Interviewer: Which surface of the target does this binder cover? The target is a DUF4926 domain-containing protein from an unclassified Okeania, and the binder is a nanobody. Numbering is sequential along each chain.

Target sequence: MPYITSIEQIGLEKGEQIGIVKSSKESIITVLETRFENVPTNIVDAVNQIDNIKSLKQLTKTAVLIDYLESFADLLPHK

Starting nanobody sequence: QVKLEESGGGLVQAGGSLRLSCAASGSTRGILTMGWFRQAPGKEREFVADILSAVSKTYYADSVKGRFTIYRDNYKNTVYLQMNSLKPEDTAVYYCNADKLNADYDYWGQGTQVTVSS

Co-folded model of the target and the binder:
């Protein structure tokens, strides 16, 4: 097995976090599109701006459970 | 930022009921959950109940299931904890808690004392 330096270890941990954030965003959008069909671009853009892993986990639960897309949108940053 | 104001605590006999209220004010957009924790003297703060802000999904600690009910008034940004069949073991300071989108730390109220006498 190759040896991992301290710099390589930091890079692997960052890559895992980036991957978790990207996968979480994609999952939220997929759930919303599956349930509501026509998800407006502003909602997709707002979800894609969220990098906080704790928030993304709660939003995933909300996307599965929520009755109306407007109620989900009300949680997100608004213009 | 978010301010949480608890009320409804007090002294009650075992078997009695209380209703706690927590009103959220300030920058309340993006609150994901609201709920209650409690801390008895000499013990760690423990989860009691919470509710997801955008849906009516509730979660309870095993020790309070069937006796406590959490619900919200969307009109008032207020969460309630109805506590029935109270036991001396429920004696604690009850803290309102809120989790907000993109916040690194939860918001907490100052707490309200609940004392259940035998």
């Amino acid at each position: 097995m190759p040896y991992i330096t301290s710099i390589e270890q930091i890079g692997l941990e960052k890559g895992e976090q980036i991957g978790i954030v990207k996968s979480s965003k994609e999952s939220i959008i997929t759930v919303l599109e599956t349930r509501f069909e026509n998800v407006p671009t502003n909602i997709v853009d707002a979800v894609n701006q969220i990098d906080n892993i704790k928030s993304l986990k709660q939003l995933t639960k909300t996307a599965v459970l929520i009755d109306y897309l407007e109620s989900f949108a009300d949680l997100l940053p608004h213009k | 930022q978010v301010k949480l104001e608890e009320s409804g605590g007090g002294l009650v006999q075992a078997g009695g009921s209380l209703r706690l209220s927590c009103a959220a004010s300030g920058s309340t957009r993006g609150i994901l959950t609201m709920g209650w924790f409690r801390q008895a003297p000499g013990k760690e703060r423990e989860f009691v109940a919470d509710i997801l802000s955008a849906v009516s999904k509730t979660y309870y600690a095993d020790s309070v299931k069937g006796r406590f009910t959490i619900y919200r008034d969307n009109y008032k940004n207020t969460v309630y904890l109805q506590m029935n069949s109270l036991k001396p073991e429920d004696t604690a300071v009850y803290y309102c808690n809120a989790d907000k989108l993109n916040a690194d730390y939860d918001y907490w109220g100052q707490g309200t004392q609940v004392t259940v006498s035998s």

Designer: It covers a mostly helical face. K54, S55, Q58, L59, K61, T62 and L65 line one side, L75 sits across from them, and the loop residues I50, D51, N52, P77 and H78 lie at the edges. In the starting design, the binder's L32 (CDR1) packs against S55, Q58 and L75, V55 (CDR2) covers L65 and I66, and L101 (CDR3) meets I50, L76 and P77. D99 and D106, both CDR3, form salt bridges with K54. Every structure and binding effect discussed here is a computer prediction; none was measured in a laboratory.

Interviewer: The first trial pairs L to S at position 32 with L to F at position 101. L32 packs on the target's S55, Q58 and L75; L101 packs on I50, L76 and P77. Up, down or flat?

Designer: Down, by a large predicted margin, so the starting design remains the working design. The model can't place either new residue reliably. A likely reason is that S is too small and polar to replace L32's greasy contact, though F101 may contribute too.

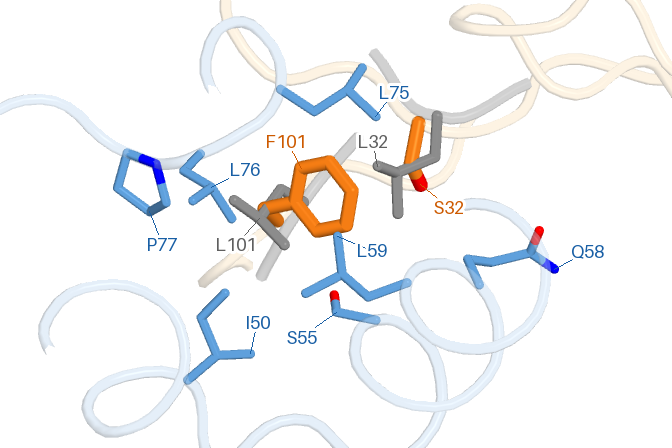
Binder substitutions L32S and L101F, old side chains gray and new ones orange, near the target's S55, Q58, L75 and I50 in blue. Here and below, any dashes link polar atoms that lie close in one sampled model; the text goes by what most predictions agree on, which may be fewer bonds.

Interviewer: Next, R to L at position 29 and D to E at position 99. R29, in CDR1, hydrogen-bonds to the backbone of the target's L76, and D99 packs on K54 and pairs with its charge. Would you anticipate weaker binding than the working design's?

Designer: No, comparable binding is predicted, and the working design stays. L29 only grazes D74 and P77. E99 keeps the salt bridge with K54 and adds a hydrogen bond to Q58, while the binder's D104 gains one to N52. Keeping an acid at 99 probably preserves the essential charge pairing.

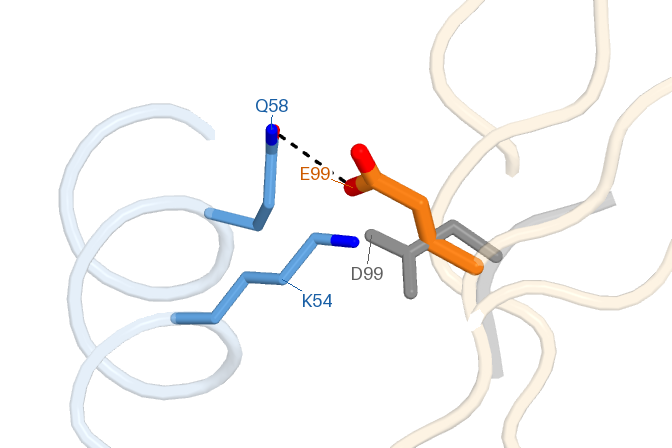
Binder substitution D99E beside the target's K54 and Q58.

Interviewer: Imagine the working design with only I to L at position 31 and V to R at position 55. I31 just brushes the target's L75; V55 packs on L65 and I66. How would its affinity compare?

Designer: Much lower, according to the prediction, so the substitutions are not kept. Neither new residue has a dependable position. R55 would bring a long, charged side chain to a greasy patch, which plausibly hurts, but the pair was not separated.

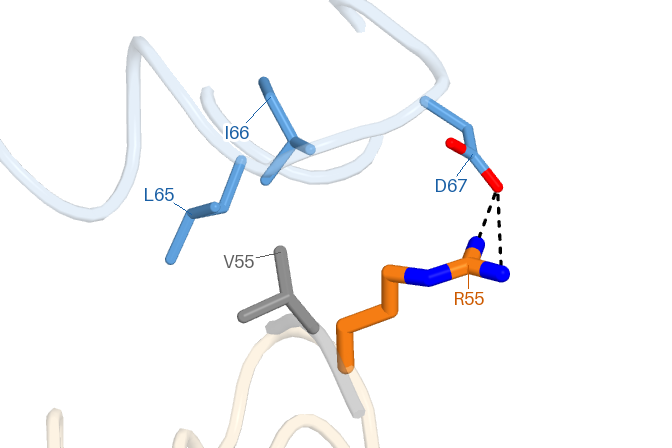
Binder substitution V55R near the target's L65, I66 and D67.

Interviewer: Does combining L to I at position 32 with Y to N at position 59 do anything to binding? L32 packs on the target's S55, Q58 and L75, and Y59, in CDR2, lightly touches K61.

Designer: Not really; the predicted effect is neutral, and the working design is unchanged. I32 packs on Q58 and L59, while N59 has no steady contact. L101 shifts from I50 and P77 towards S55 and L75. I is as greasy as L, which may be why position 32 tolerates it.

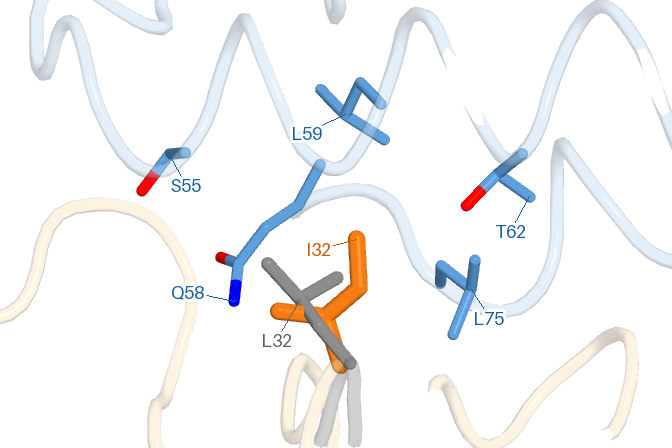
Binder substitution L32I with the target's S55, Q58, L59, T62 and L75.

Interviewer: R to K at position 29, with L to Q at position 32. The old R29 hydrogen-bonds to the backbone of the target's L76, and L32 packs on S55, Q58 and L75. Up, down or flat?

Designer: Down, in the prediction, and the working design stays. Neither replacement settles into a trustworthy pose. Q32 is polar where L32 was greasy, a probable cost, although K29 could share the blame.

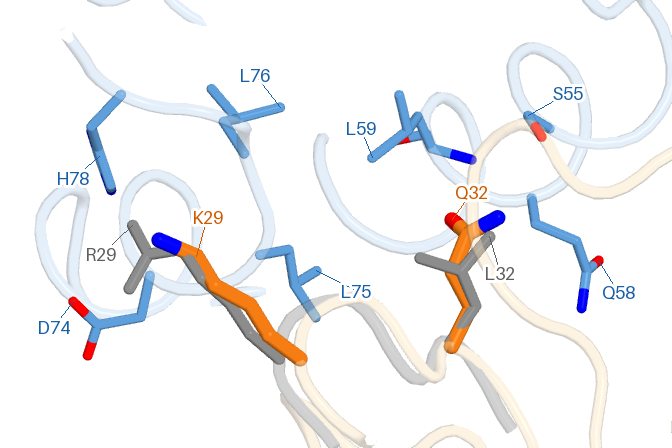
Binder substitutions R29K and L32Q near the target's S55, Q58, L75 and L76.

Interviewer: Now G to H at position 30 and L to I at position 52. G30, in CDR1, lightly touches the target's L75; L52, in CDR2, skims Q58, K61 and L65. Would this pair bind less well?

Designer: No, the predicted binding is about equal, so nothing is carried forward. H30 hydrogen-bonds to the backbone of L75 and packs on L75 and L76, and I52 packs on Q58. Those added contacts bring no predicted gain, and the contacts don't say why.

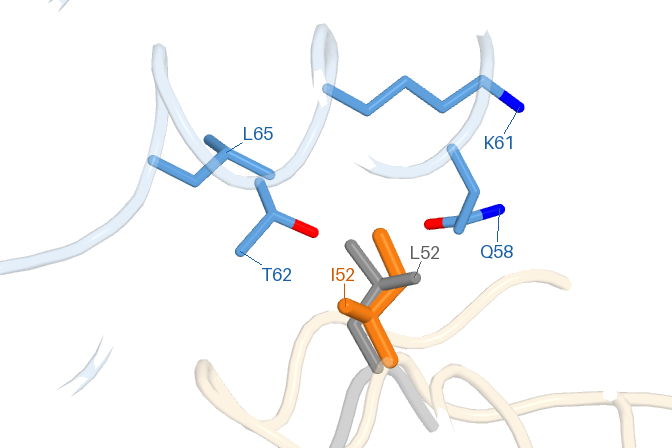
Binder substitution L52I near the target's Q58, K61, T62 and L65.

Interviewer: Picture the working design with V to T at position 55 and D to E at position 99. V55 packs on the target's L65 and I66; D99 packs on K54 and forms a salt bridge with it. How does affinity compare?

Designer: Roughly unchanged, as modelled, and the working design stays. T55 still packs on L65 and I66, probably because it is close to V in size. E99 keeps its salt bridge and again reaches Q58. Elsewhere, A54 gains packing on S71 and D104 a hydrogen bond to N52.

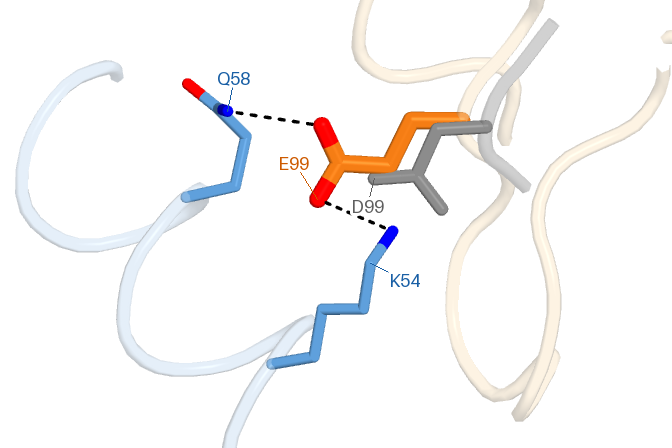
Binder substitution D99E, paired here with V55T, beside the target's K54 and Q58.

Interviewer: Does L to I at position 52, together with A to D at position 103, affect binding at all? L52 skims the target's Q58, K61 and L65, and A103, in CDR3, barely meets N52.

Designer: It looks neutral in the prediction, so the working design holds. Both new residues keep only light contacts. R29 gains a hydrogen bond to the backbone of D74, and D104 one to N52. With so little changed at either site, a flat result is unsurprising.

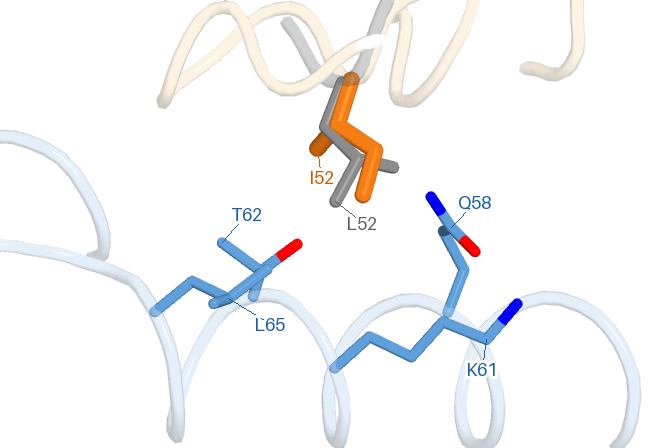
Binder substitution L52I, paired here with A103D, near the target's Q58, K61, T62 and L65.

Interviewer: T to I at position 28 and D to Q at position 104. T28, in CDR1, has no steady target contact; D104, in CDR3, lightly touches N52. Up, down or flat?

Designer: Up, by prediction. Both substitutions are carried into a new working design. Yet neither I28 nor Q104 shows a steady contact here, so the contacts don't explain the gain, and the trial can't say which residue matters.

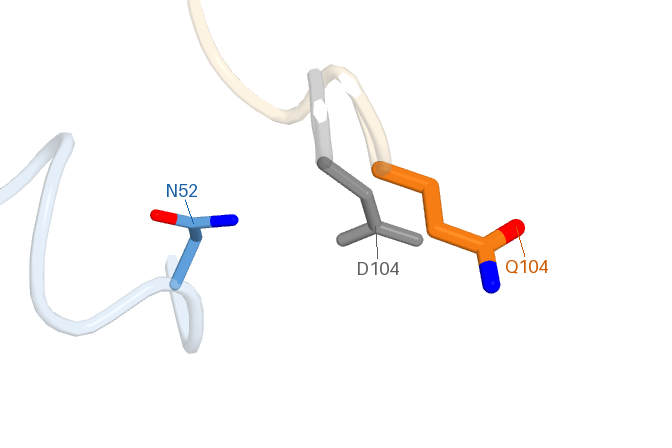
Binder substitution D104Q near the target's N52.

Interviewer: From that new working design, L to V at position 101 joins A to V at position 103. L101 packs on the target's I50, L76 and P77; A103 lightly touches N52. Is weaker binding anticipated?

Designer: No, better binding is predicted, and both substitutions join the working design. V101 keeps I50 and P77 but gives up L76, while V103 still only brushes N52. The binder's L32 adds packing on L59, and N102's side chain gains hydrogen bonds to the backbones of D51 and N52. Those new polar contacts may account for the gain.

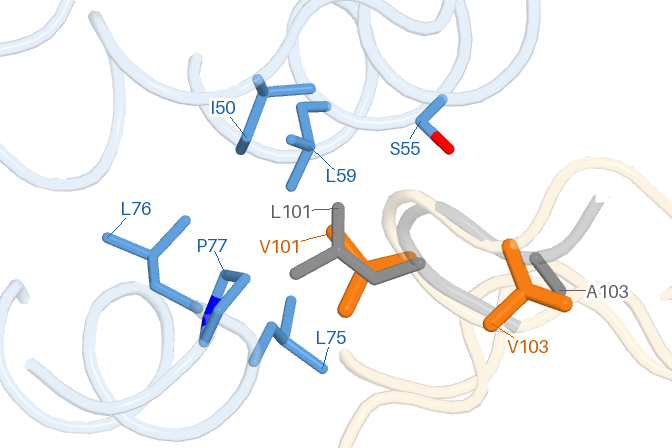
Binder substitutions L101V and A103V near the target's I50, L75, L76 and P77.

Interviewer: Take the updated working design and change L to N at position 52 and Y to R at position 59. L52 now packs on the target's K61, which Y59 also touches lightly. How would affinity compare?

Designer: Lower, in the prediction, so neither is kept. N52 hydrogen-bonds to T62 but loses K61, R59 finds no steady contact, and D99 stops packing on K54. R59 and K61 are both positive, so repulsion may contribute.

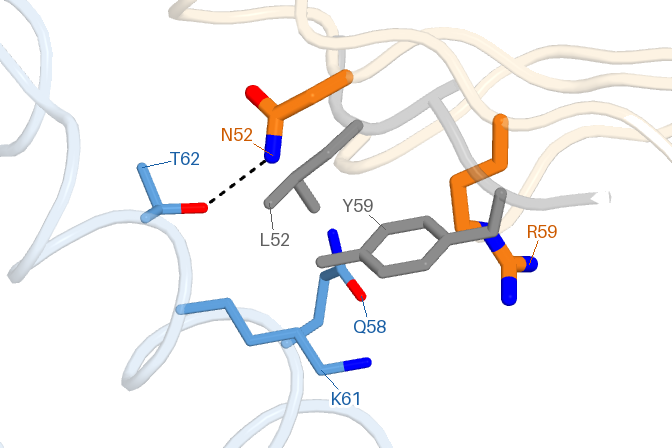
Binder substitutions L52N and Y59R near the target's Q58, K61 and T62.

Interviewer: Does G to S at position 30 with L to I at position 52 do anything? G30 lightly touches the target's L75, and L52 packs on K61.

Designer: Yes, it weakens predicted binding greatly, and the working design stays. S30 gains a hydrogen bond to the backbone of L75, and I52 still packs on K61. L32 loses its packing on L75 and Q104 its packing on N52, but these losses don't clearly explain so large a drop.

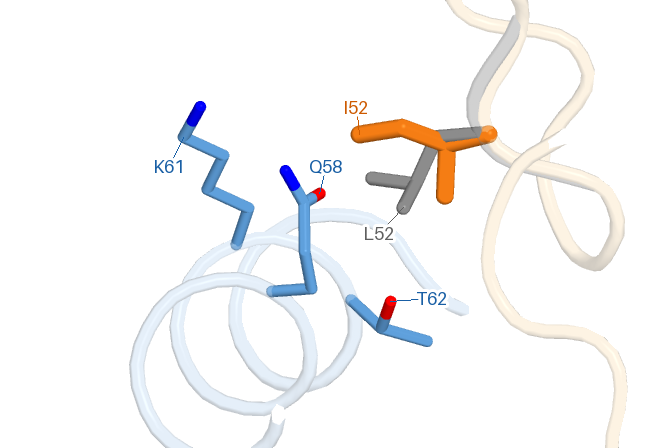
Binder substitution L52I, paired here with G30S, near the target's Q58, K61 and T62.

Interviewer: Y to N at position 59 and N to S at position 102. Y59 touches K61 lightly. N102, in CDR3, packs on I50, hydrogen-bonds to the backbones of D51 and N52, and uses its own backbone to bond S55. Up, down or flat?

Designer: Down, as predicted, and the working design is kept. S102 retains only the backbone bond to S55, N59 has no steady contact, and Q104 loses packing on N52. The shorter S probably can't replace N102's side-chain contacts.

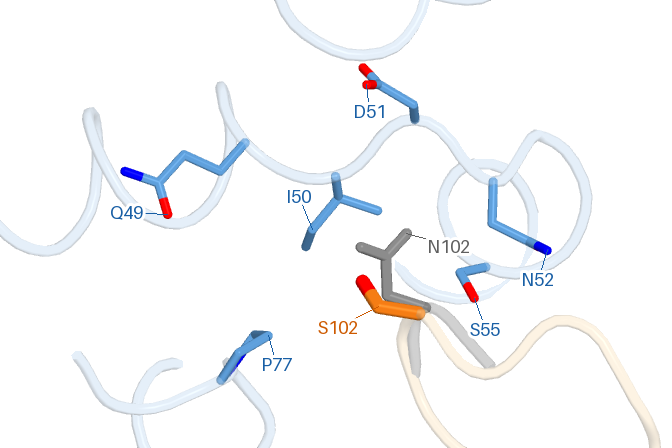
Binder substitution N102S near the target's I50, D51, N52 and S55.

Interviewer: Would you expect Y to G at position 59 plus D to E at position 106 to bind less well? Y59 lightly touches K61, and D106 forms a salt bridge with K54.

Designer: Yes, weaker binding is predicted, so the working design stays. E106 and G59 both lack steady contacts. D99 now forms a salt bridge with K54, but L32 loses L75 and Q104 its hydrogen bond to N52. E has the same charge as D but is longer, so size may matter at 106.

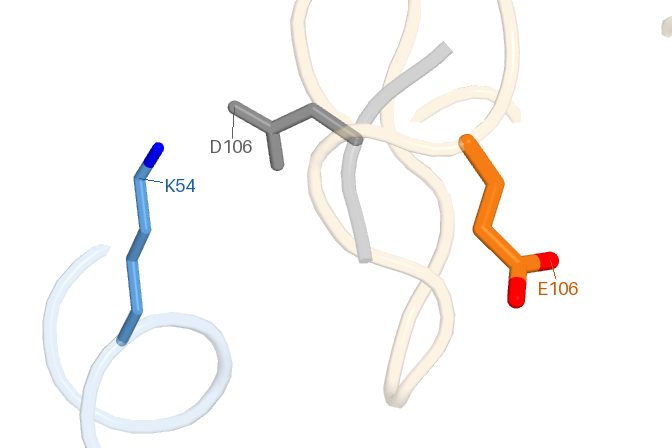
Binder substitution D106E beside the target's K54.

Interviewer: Imagine only R to Y at position 29 and L to I at position 52 changing. R29 now hydrogen-bonds to and packs on the target's H78, while L52 packs on K61. How does affinity compare?

Designer: Lower, by prediction, and neither is carried forward. Y29 still packs on H78 but loses the hydrogen bond; I52 keeps K61. That lost bond may contribute, though L at 29 was tolerated in an earlier trial.

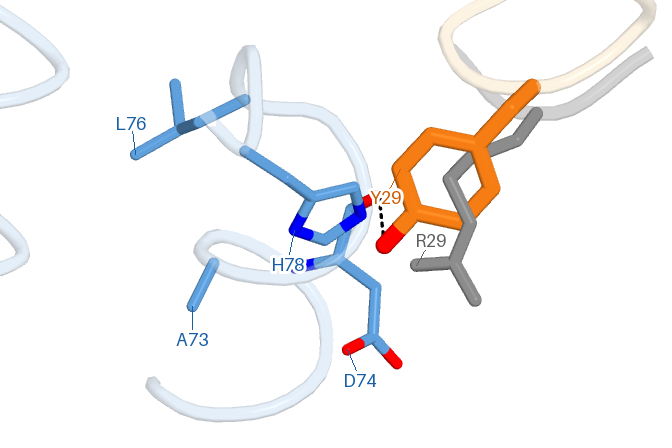
Binder substitution R29Y near the target's A73, D74, L76 and H78.

Interviewer: Does T to V at position 33, with D to E at position 99, change binding? T33, in CDR1, packs on the target's Q58, and D99 packs on K54.

Designer: Yes, it strengthens predicted binding, and both enter the working design. V33 still packs on Q58. E99 forms a salt bridge with K54 and both packs on and hydrogen-bonds to Q58. The longer acid's reach may help, but D99E was flat in two earlier pairings, so it can't take sole credit.

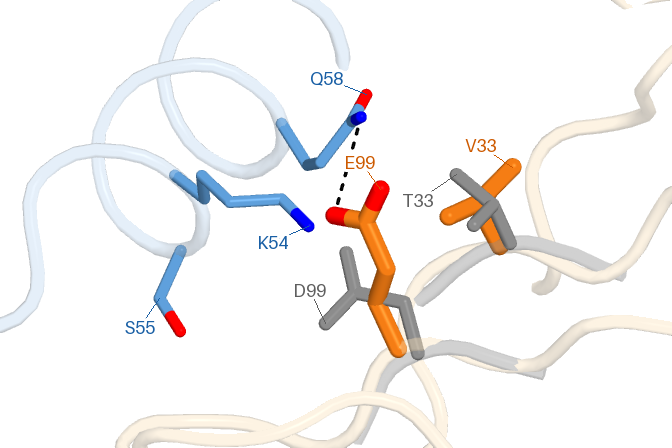
Binder substitutions T33V and D99E near the target's K54, S55 and Q58.

Interviewer: V to I at position 55 and Y to L at position 59. V55 packs on the target's L65 and I66, and Y59 now packs on K61. Up, down or flat?

Designer: Sharply down, in the prediction, so the working design stays. I55 keeps both of V55's contacts, whereas L59 loses K61 and E99 no longer packs on Q58. Those losses seem modest for such a large drop, so the cause remains unclear.

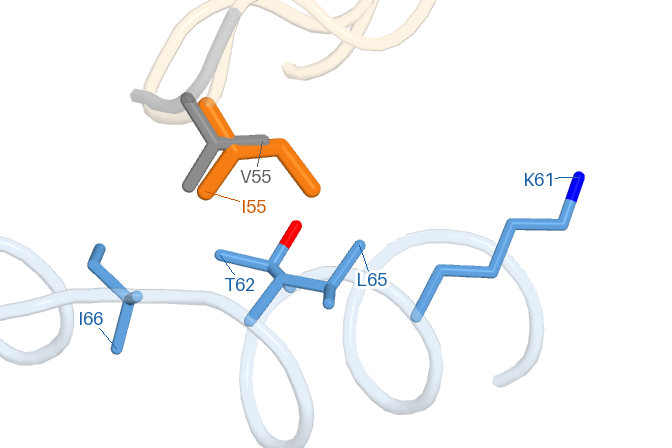
Binder substitution V55I near the target's K61, T62, L65 and I66.

Interviewer: L to E at position 32 and V to Q at position 55. L32 packs on the target's S55, Q58, L59 and L75; V55 packs on L65 and I66. Is weaker binding anticipated?

Designer: Yes, much weaker binding is predicted, and the working design is retained. Neither E32 nor Q55 can be positioned with confidence. Placing a charged and a polar side chain at two greasy contacts is a plausible cause, but their shares are unknown.

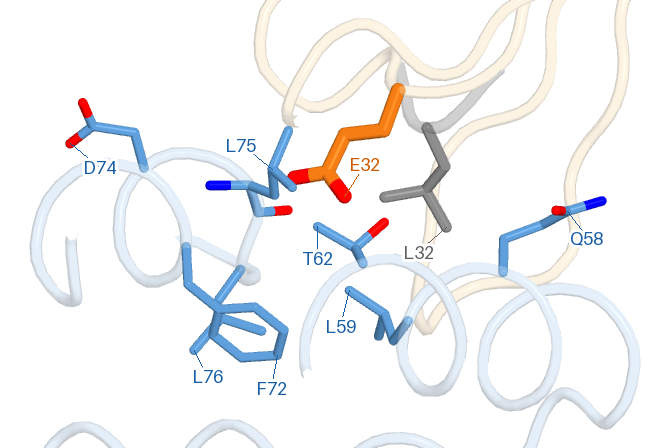
Binder substitution L32E, laid onto the working design's pose, near the target's Q58, L59 and L75.

Interviewer: Finally for position 32, consider L to S there with D to S at position 106. L32 packs on the target's S55, Q58, L59 and L75, and D106 pairs with K54. How would affinity compare?

Designer: Far lower, according to the prediction, so both are dropped. S32 barely reaches Q58 and L75, and S106 only brushes K54. E99 and V101 pick up some packing, but E99 loses Q58. S is small at 32 and uncharged at 106, so greasy contact and charge pairing probably both suffer.

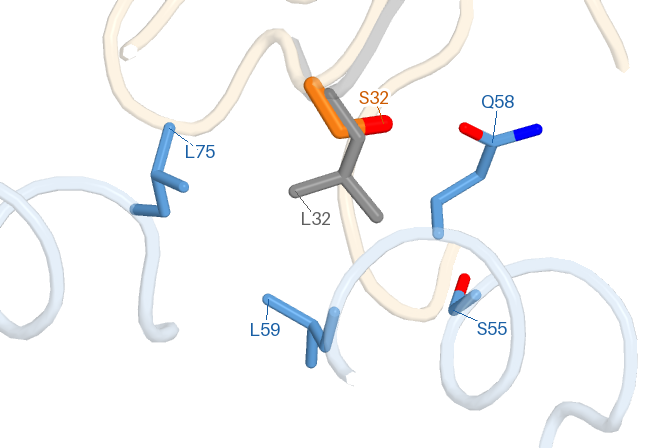
Binder substitution L32S near the target's S55, Q58, L59 and L75.

Interviewer: Which design stands as the overall best?

Designer: The one carrying T28I, T33V, D99E, L101V, A103V and D104Q. It is predicted to bind far better than the starting design, with a confidently modelled interface.

Final nanobody sequence: QVKLEESGGGLVQAGGSLRLSCAASGSIRGILVMGWFRQAPGKEREFVADILSAVSKTYYADSVKGRFTIYRDNYKNTVYLQMNSLKPEDTAVYYCNAEKVNVQYDYWGQGTQVTVSS

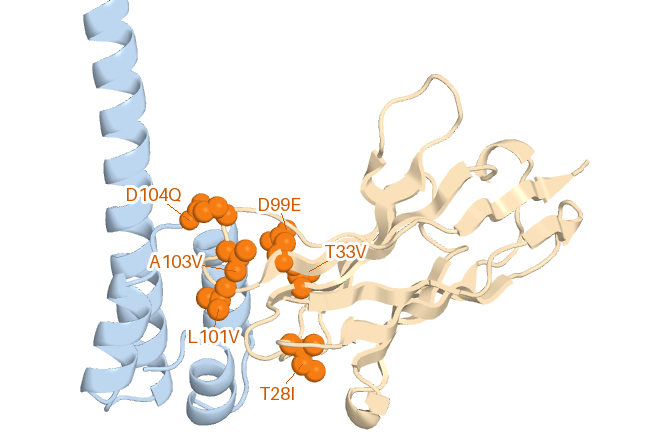
The whole final complex, with the target pale blue, the binder pale orange and the side chains that differ from the start shown as orange spheres.

Interviewer: So what does this target want from a binder?

Designer: The predictions favor a greasy side chain at 32, against S55, Q58, L59 and L75. L or I serves there; S, Q and E appear only in weaker pairs. At 55, V suits L65 and I66, and T was tolerated. R and Q are best avoided, while I remains doubtful because it was tried only with Y59L.

For K54, they favor acids at 99 and 106: E at 99 also reaches Q58, while D is the safer choice at 106. N at 102 suits the I50 to N52 loop, and V at 101 keeps a compact greasy contact with I50 and P77. Y at 59 can pack on K61, though its importance is unsettled.

Be cautious at 29, 30 and 52, where results depend on the accompanying substitutions. I28 and Q104 are worth keeping together, but their separate contributions are unknown. Above all, an added contact doesn't guarantee stronger predicted binding: S30 gains a hydrogen bond in a trial that falls badly.